Mutating a minibinder against a plant glutathione transferase

The binder covered a broad, mostly helical surface of a glutathione transferase from Pentapetalae, a group of flowering plants. Much of this surface was aliphatic or aromatic, with charged and polar side chains scattered through it and along its edges. All structures and binding outcomes described here are computational predictions, not experimental measurements.

Target sequence: MAVLKKVYGTLTSPPTLRVLASLYEHDLDFEFVPIDIEAGEHKQEPFLSLNPFAEVPAFQDGDLTLFESRAIMRFIAFAYPKPGKEHIFKDPLTQGVVAAWIDVQDHQFNPPALKLINELIFKPKNGFTPDTTAVAEEEAKLAKVLDIYEERLGESEYLGGEKFTSAGSNSPS

Starting binder, 65 residues: LKELIERLVKQIEKVSKKSDASQKVKEIVKKINSKDLVEDPKKPSLVGVIQLFQVLFDVFFFYFF

Predicted starting complex, target first:
């Protein structure tokens, strides 16, 4: 009898949502166990036995207890691969590439993205005026990261020479 | 800023290709932002779009190899 997978977290947490998105994409059943961050539930037992760093999400699959949302994402893709896509998360060389781009998200995308949210959303909600110089700087950093992502995902959609009629490019038009 | 939001949305759509999983996550983010933020829930917001990017991009990006 299969043990139901569990995700411990909160829906306002992007890392928690990353684990949920992974489970949804791989068509895996699970129980969502809400953790009350405002009450500090993540900072005490029993949650600390799931993640000693006191951060959501945590994940259980049978005897495995795991934390770090991107590690959980990689585990799900490794253990329950999408048909025809096993090579991406099981091949050692591809795992090196996966690890590198996960670090890019964490070290290049997230810092400017979070600073923009802080300046434009959280500071005003707390009565502070955004630092417009900081906003301009972080926006520029994030734009450069997107330049790199856009290049890596292919330029055909960006060049206007697009393949929007490639399947019908032999048509009379 | 508006251009940045549009670029983020475009990349999310490219990698997720309207999968059922991406739609479920989008609905969650929409509900969260309508409850906890004063921004218009029917328009793309910086927070919502960044959250979607942070969540969906890593899940789908690697299937573009």
């Amino acid at each position: 009898m299969a043990v139901l997978k569990k995700v411990y977290g909160t829906l306002t947490s992007p890392p928690t949502l990353r684990v949920l998105a992974s489970l949804y994409e791989h068509d895996l059943d699970f129980e969502f166990v809400p953790i009350d961050i405002e009450a500090g539930e993540h900072k005490q037992e029993p949650f600390l036995s799931l993640n000693p760093f006191a951060e959501v999400p945590a994940f259980q699959d049978g005897d495995l207890t795991l934390f770090e949302s991107r590690a959980i994402m990689r585990f799900i893709a490794f253990a329950y691969p999408k048909p025809g896509k096993e090579h991406i998360f099981k091949d050692p060389l591809t795992q090196g590439v996966v690890a590198a781009w996960i670090d890019v998200q964490d070290h290049q995308f997230n810092p400017p993205a979070l600073k923009l949210i802080n300046e434009l959303i959280f500071k005003p909600k707390n009565g502070f005026t955004p630092d417009t110089t900081a906003v301009a700087e972080e926006e520029a950093k994030l734009a450069k990261v997107l330049d790199i992502y856009e290049e890596r995902l292919g330029e055909s959609e960006y060049l206007g020479g697009e393949k929007f009629t490639s399947a019908g490019s032999n048509s009379p038009s | 800023l508006k251009e940045l939001i549009e670029r983020l949305v475009k990349q999310i759509e490219k990698v997720s290709k309207k999968s059922d999983a991406s739609q479920k996550v989008k609905e969650i983010v929409k509900k969260i932002n309508s409850k906890d933020l004063v921004e218009d829930p029917k328009k793309p917001s910086l927070v919502g779009v960044i959250q979607l990017f942070q969540v969906l991009f890593d899940v789908f990006f690697f299937y573009f190899f």

The binder's first helix lay along target L146 and L153, and its second beside target L11 and Y24. The third, rich in aromatic residues, ran from target I117 toward H26 and F89. Each mutant was compared with the baseline, the best design up to that point. Mutations always refer to the binder.

The mutant carrying S19→D, F61→L and F62→V was strongly disfavored by the calculation. S19, in a loop, had only grazed target E25. In the third helix, F61 had packed against target W101 and L153, and F62 against target F89, W101 and I102. The mutant could not be placed reliably on the target. Shrinking two rings may have removed important packing, but no single mutation could be blamed.

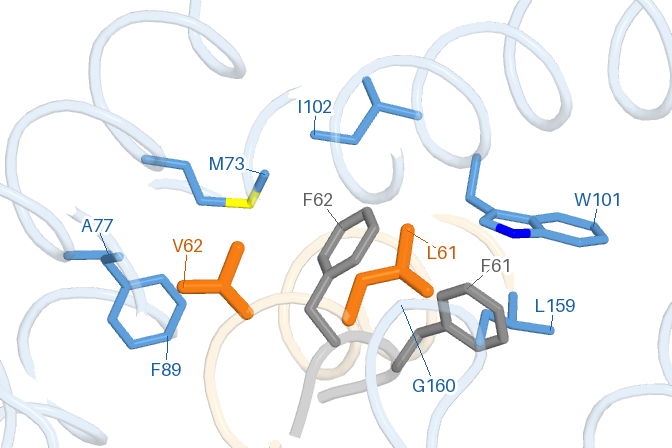
F61→L and F62→V near target F89, W101 and I102, with old side chains gray, new ones orange and target residues blue. In every panel, a dashed line is a polar contact in that particular model; the text counts only contacts that most of the models share.

Combining D36→S, Y63→L and F65→L gave much worse predicted binding. Y63, ending the third helix, had hydrogen bonded to target H26 and packed against target K85 and F89, whereas leucine only brushed the surface. The terminal residue 65 moved from target V97 to F89, and residue 36, in the second helix, lost a faint contact with target K125. Losing the tyrosine was a plausible cause, though it was not isolated.

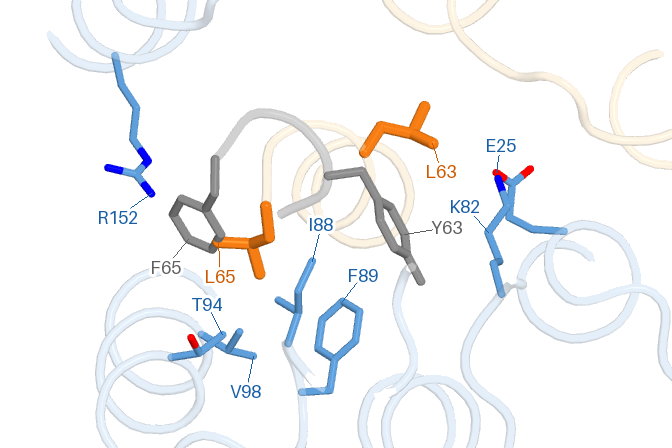
Y63→L and F65→L near target E25, K82 and F89.

Y63→I alone was predicted to bind worse. Isoleucine made only glancing contact with target E25 and K85, giving up the hydrogen bond to H26 and the packing on F89. This partly polar site seemed to need tyrosine's reach, its hydroxyl, or both.

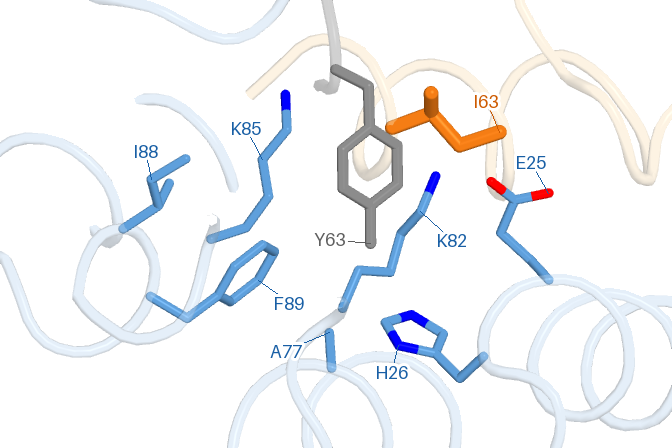
Y63→I near target E25, H26, K85 and F89.

The calculation heavily disfavored V55→Q. Valine, midway along the third helix, had rested on target P14 and L17, and the mutant had no dependable bound structure. A longer, polar side chain probably fitted poorly against this nonpolar patch, where its amide would give up water with little compensation.

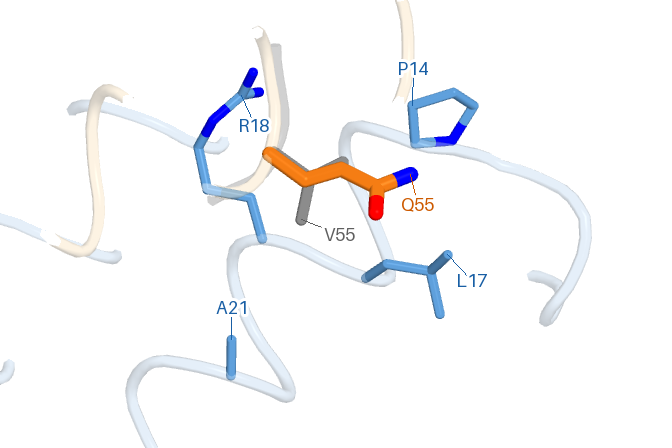
V55→Q near target P14, L17, R18 and A21.

S22→L was predicted to bind better and became the baseline. This serine in the second helix had made no lasting contact with the target, and leucine only grazed target E25, while binder K14 lost its packing on target L153. These contacts did not explain the gain. Leucine favors helices more than serine does, so it may have steadied the binder itself.

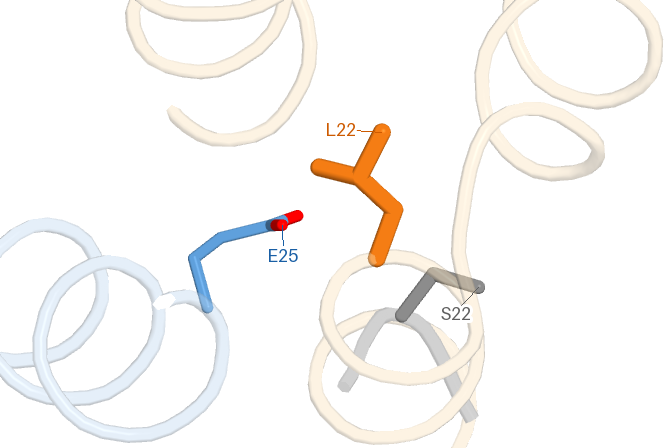
S22→L beside target E25.

Together, V47→E, F57→I and F60→Y left predicted binding about the same, and the baseline was kept. All three lay in the third helix. Glutamate loosened the contact that valine had made with target I117 and I121. Residue 57 still packed on target Y149 and L153, and residue 60 on L153, so most of the hydrophobic contact appeared to survive.

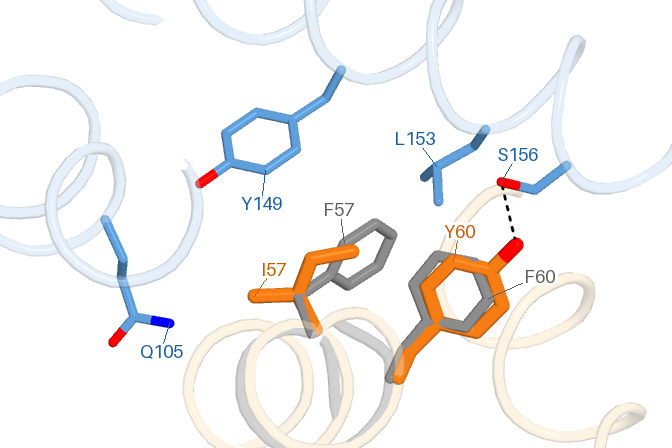
F57→I and F60→Y near target Y149, L153 and S156.

A mutant with L1→T, F62→E and Y63→L was predicted to bind far worse. Threonine preserved the first residue's contacts with target L120 and E139. In this baseline, F62 sat against target M73, R74, A77, I88 and I102; glutamate formed a salt bridge to R74 but lost both isoleucines. Leucine at 63 gave up hydrogen bonds to target S22 and H26. The salt bridge probably could not repay both those losses and the cost of a charge in largely nonpolar surroundings.

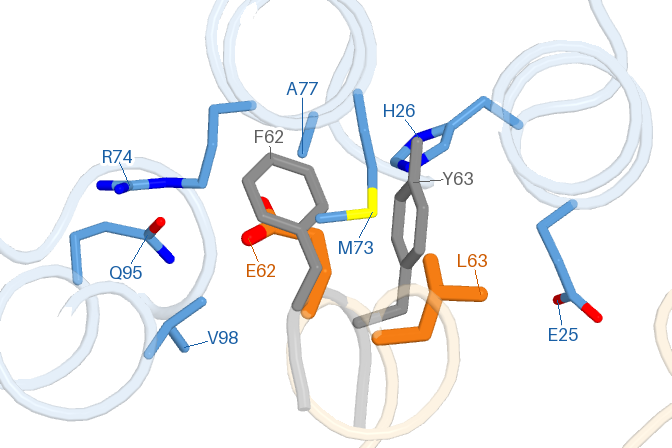
F62→E and Y63→L near target H26, M73, R74 and A77.

L46→Y was disfavored by the calculation. Leucine, early in the third helix, had packed on target L116, I117 and L120. Tyrosine kept L120 and reached I121 but left the other two. Some contacts appeared elsewhere, while binder D58 lost a hydrogen bond to target Q105. The large, flat ring apparently fitted this aliphatic patch less well.

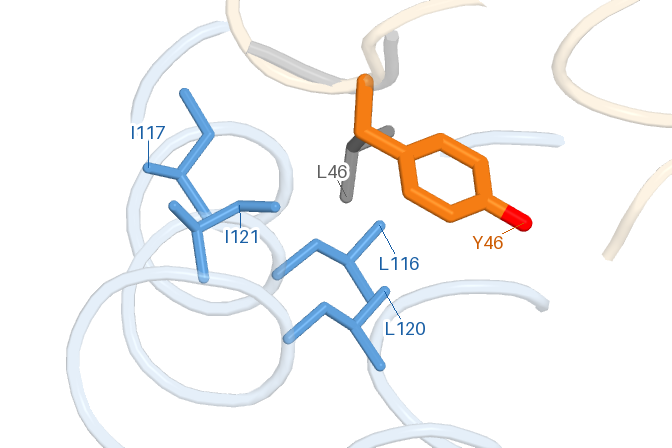
L46→Y near target L116, I117, L120 and I121.

On its own, F57→I made little difference to the prediction and was not retained. Isoleucine packed on target Y149 and L153, as phenylalanine had, suggesting that a hydrophobic side chain sufficed here without a ring.

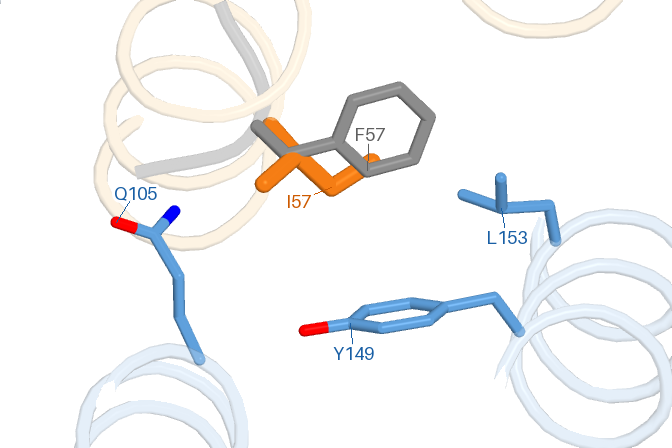
F57→I near target Q105, Y149 and L153.

With L4→W, A21→F and Y63→M, predicted binding became much worse. L4, in the first helix, had packed on target E139, L142 and A143, and binder A21, in the second, on target Y24 and E25. The model found no trustworthy arrangement for the mutant. Two bulky replacements may have crowded the interface, and methionine lacked the hydroxyl of Y63, but these effects could not be separated.

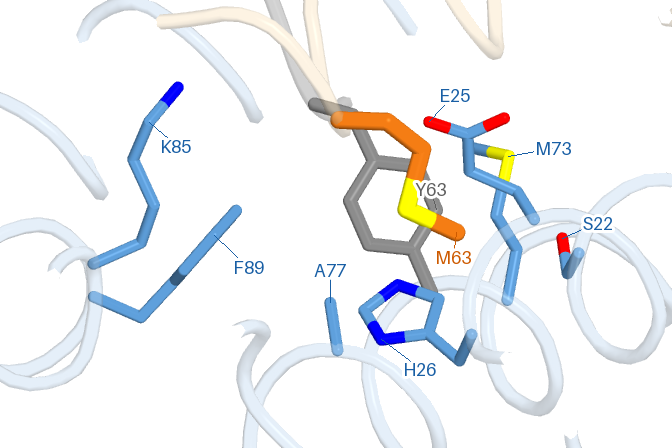
Y63→M near target S22, E25 and H26.

F60→Y by itself was neither favored nor disfavored by the calculation, so the baseline stood. Both rings packed on target L153, and the added hydroxyl found no steady partner on the target.

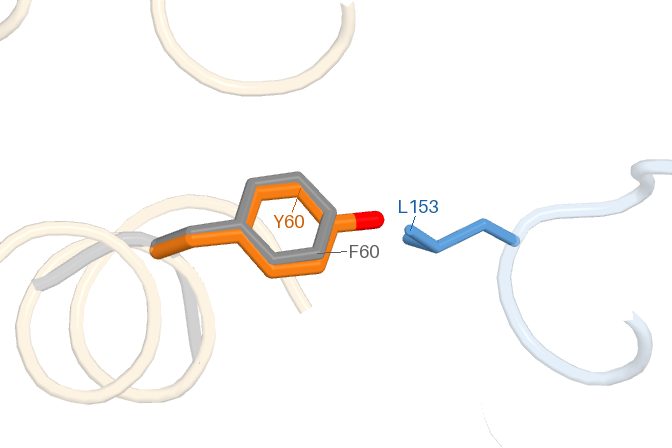
F60→Y beside target L153.

The single mutation V47→E was predicted to bind about as well as the baseline and was set aside. Glutamate kept valine's contact with target I117 but lost I121. Its methylene groups could perhaps lie against the target while its charge stayed in water.

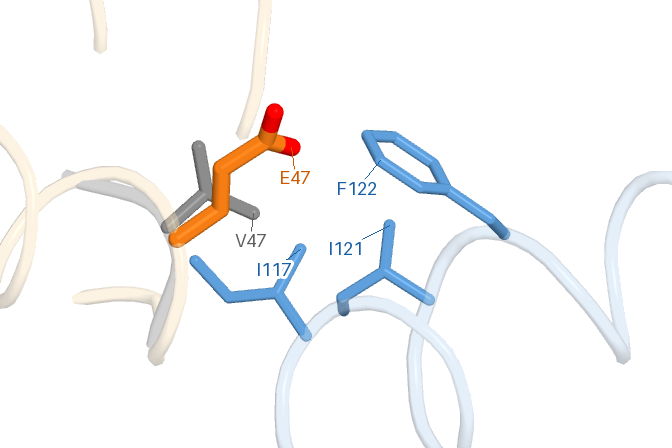
V47→E near target I117, I121 and F122.

For F53→L, the calculation showed no clear preference, and the baseline remained. This third-helix ring had touched target F109, L146 and Y149, whereas leucine reached only F109. Binder F57 gained contacts with target Q105 and F109 while leaving L153, a rearrangement that may have compensated.

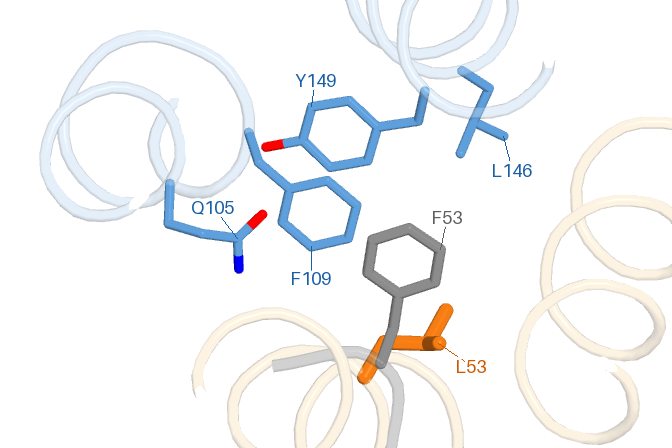
F53→L near target F109, L146 and Y149.

The combination of L8→M, I50→V and F60→Y was favored by the calculation and became the new baseline. Methionine, in the first helix, kept leucine's contacts with target F109 and L146. Valine, in the third, kept isoleucine's contacts with target A113 and I117. Y60 still packed on target L153 and now hydrogen bonded to S156, while binder Q11 gained a hydrogen bond to the backbone of target L146. Since F60→Y alone had been neutral, the gain presumably required at least one of the other mutations, perhaps through a small change in how the helices settled.

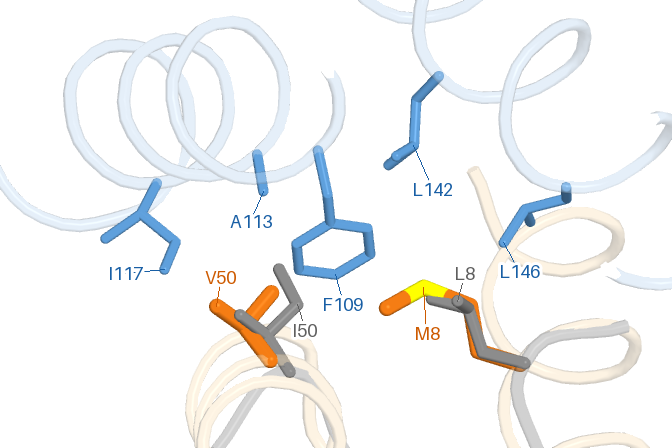
L8→M and I50→V near target F109, A113, I117 and L146.

K18→N left the prediction essentially unchanged and was not carried forward. Lysine, at the end of the first helix, had only skimmed target S156, and asparagine made no persistent contact. There seemed to be little interaction to lose.

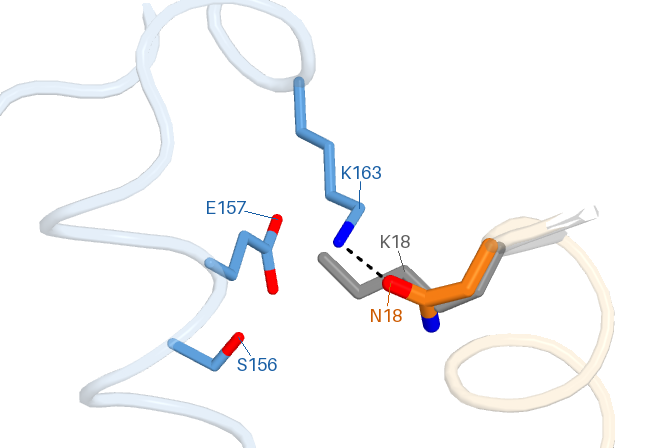
K18→N near target S156, E157 and K163.

Predicted binding also held roughly level with Q11→L, which was not adopted. This first-helix glutamine had hydrogen bonded to target E150 and the backbone of L146, and packed on L153. Leucine instead packed on target Y149, E150 and L153, so added nonpolar contact may have balanced the lost bonds. The bond from binder Y60 to target S156 disappeared too, suggesting that it was not decisive.

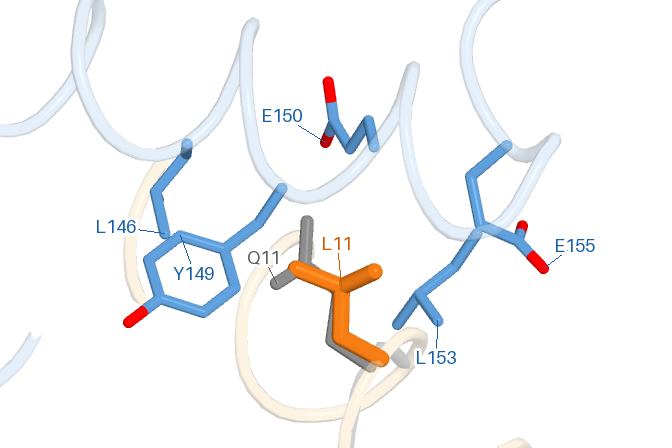
Q11→L near target L146, Y149, E150 and L153.

The best design overall carried L8→M, S22→L, I50→V and F60→Y. It was predicted to bind far better than the starting binder, and its interface was modelled with confidence.

Final binder: LKELIERMVKQIEKVSKKSDALQKVKEIVKKINSKDLVEDPKKPSLVGVVQLFQVLFDVYFFYFF

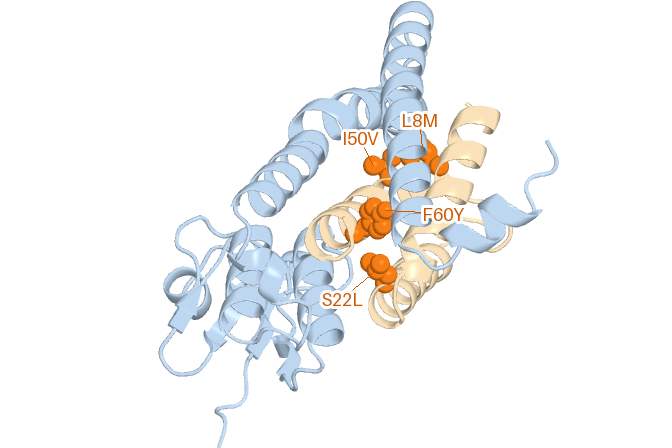
The final complex, with the target pale blue, the binder pale orange and side chains that differ from the start shown as orange spheres.

Against this target, the predictions favored a largely hydrophobic third helix with well-placed polar groups. Single mutations gave the clearest guidance: a small nonpolar side chain at binder position 55 against target P14 and L17, leucine at 46 against target L116 and I117, and tyrosine at 63, bonding to target S22 and H26. Glutamine at 55, tyrosine at 46 and isoleucine at 63 were the replacements to avoid. The rings of binder F61 and F62, against target W101 and the patch around M73 and I102, also looked worth keeping, and extra bulk at binder 4 and 21 looked risky, although that evidence came only from combined mutations.

The calculation also favored leucine at binder 22 and the set of M8, V50 and Y60. Binder positions 11, 18, 47, 53 and 57 tolerated the replacements tried. The modelled salt bridges from binder D58 to target R18 and R70, and from binder R7 to target D147, were never tested by mutation. Overall, the predictions favored preserving the close nonpolar fit and the tyrosine at 63, and a new hydrogen bond or salt bridge did not by itself signal a better design.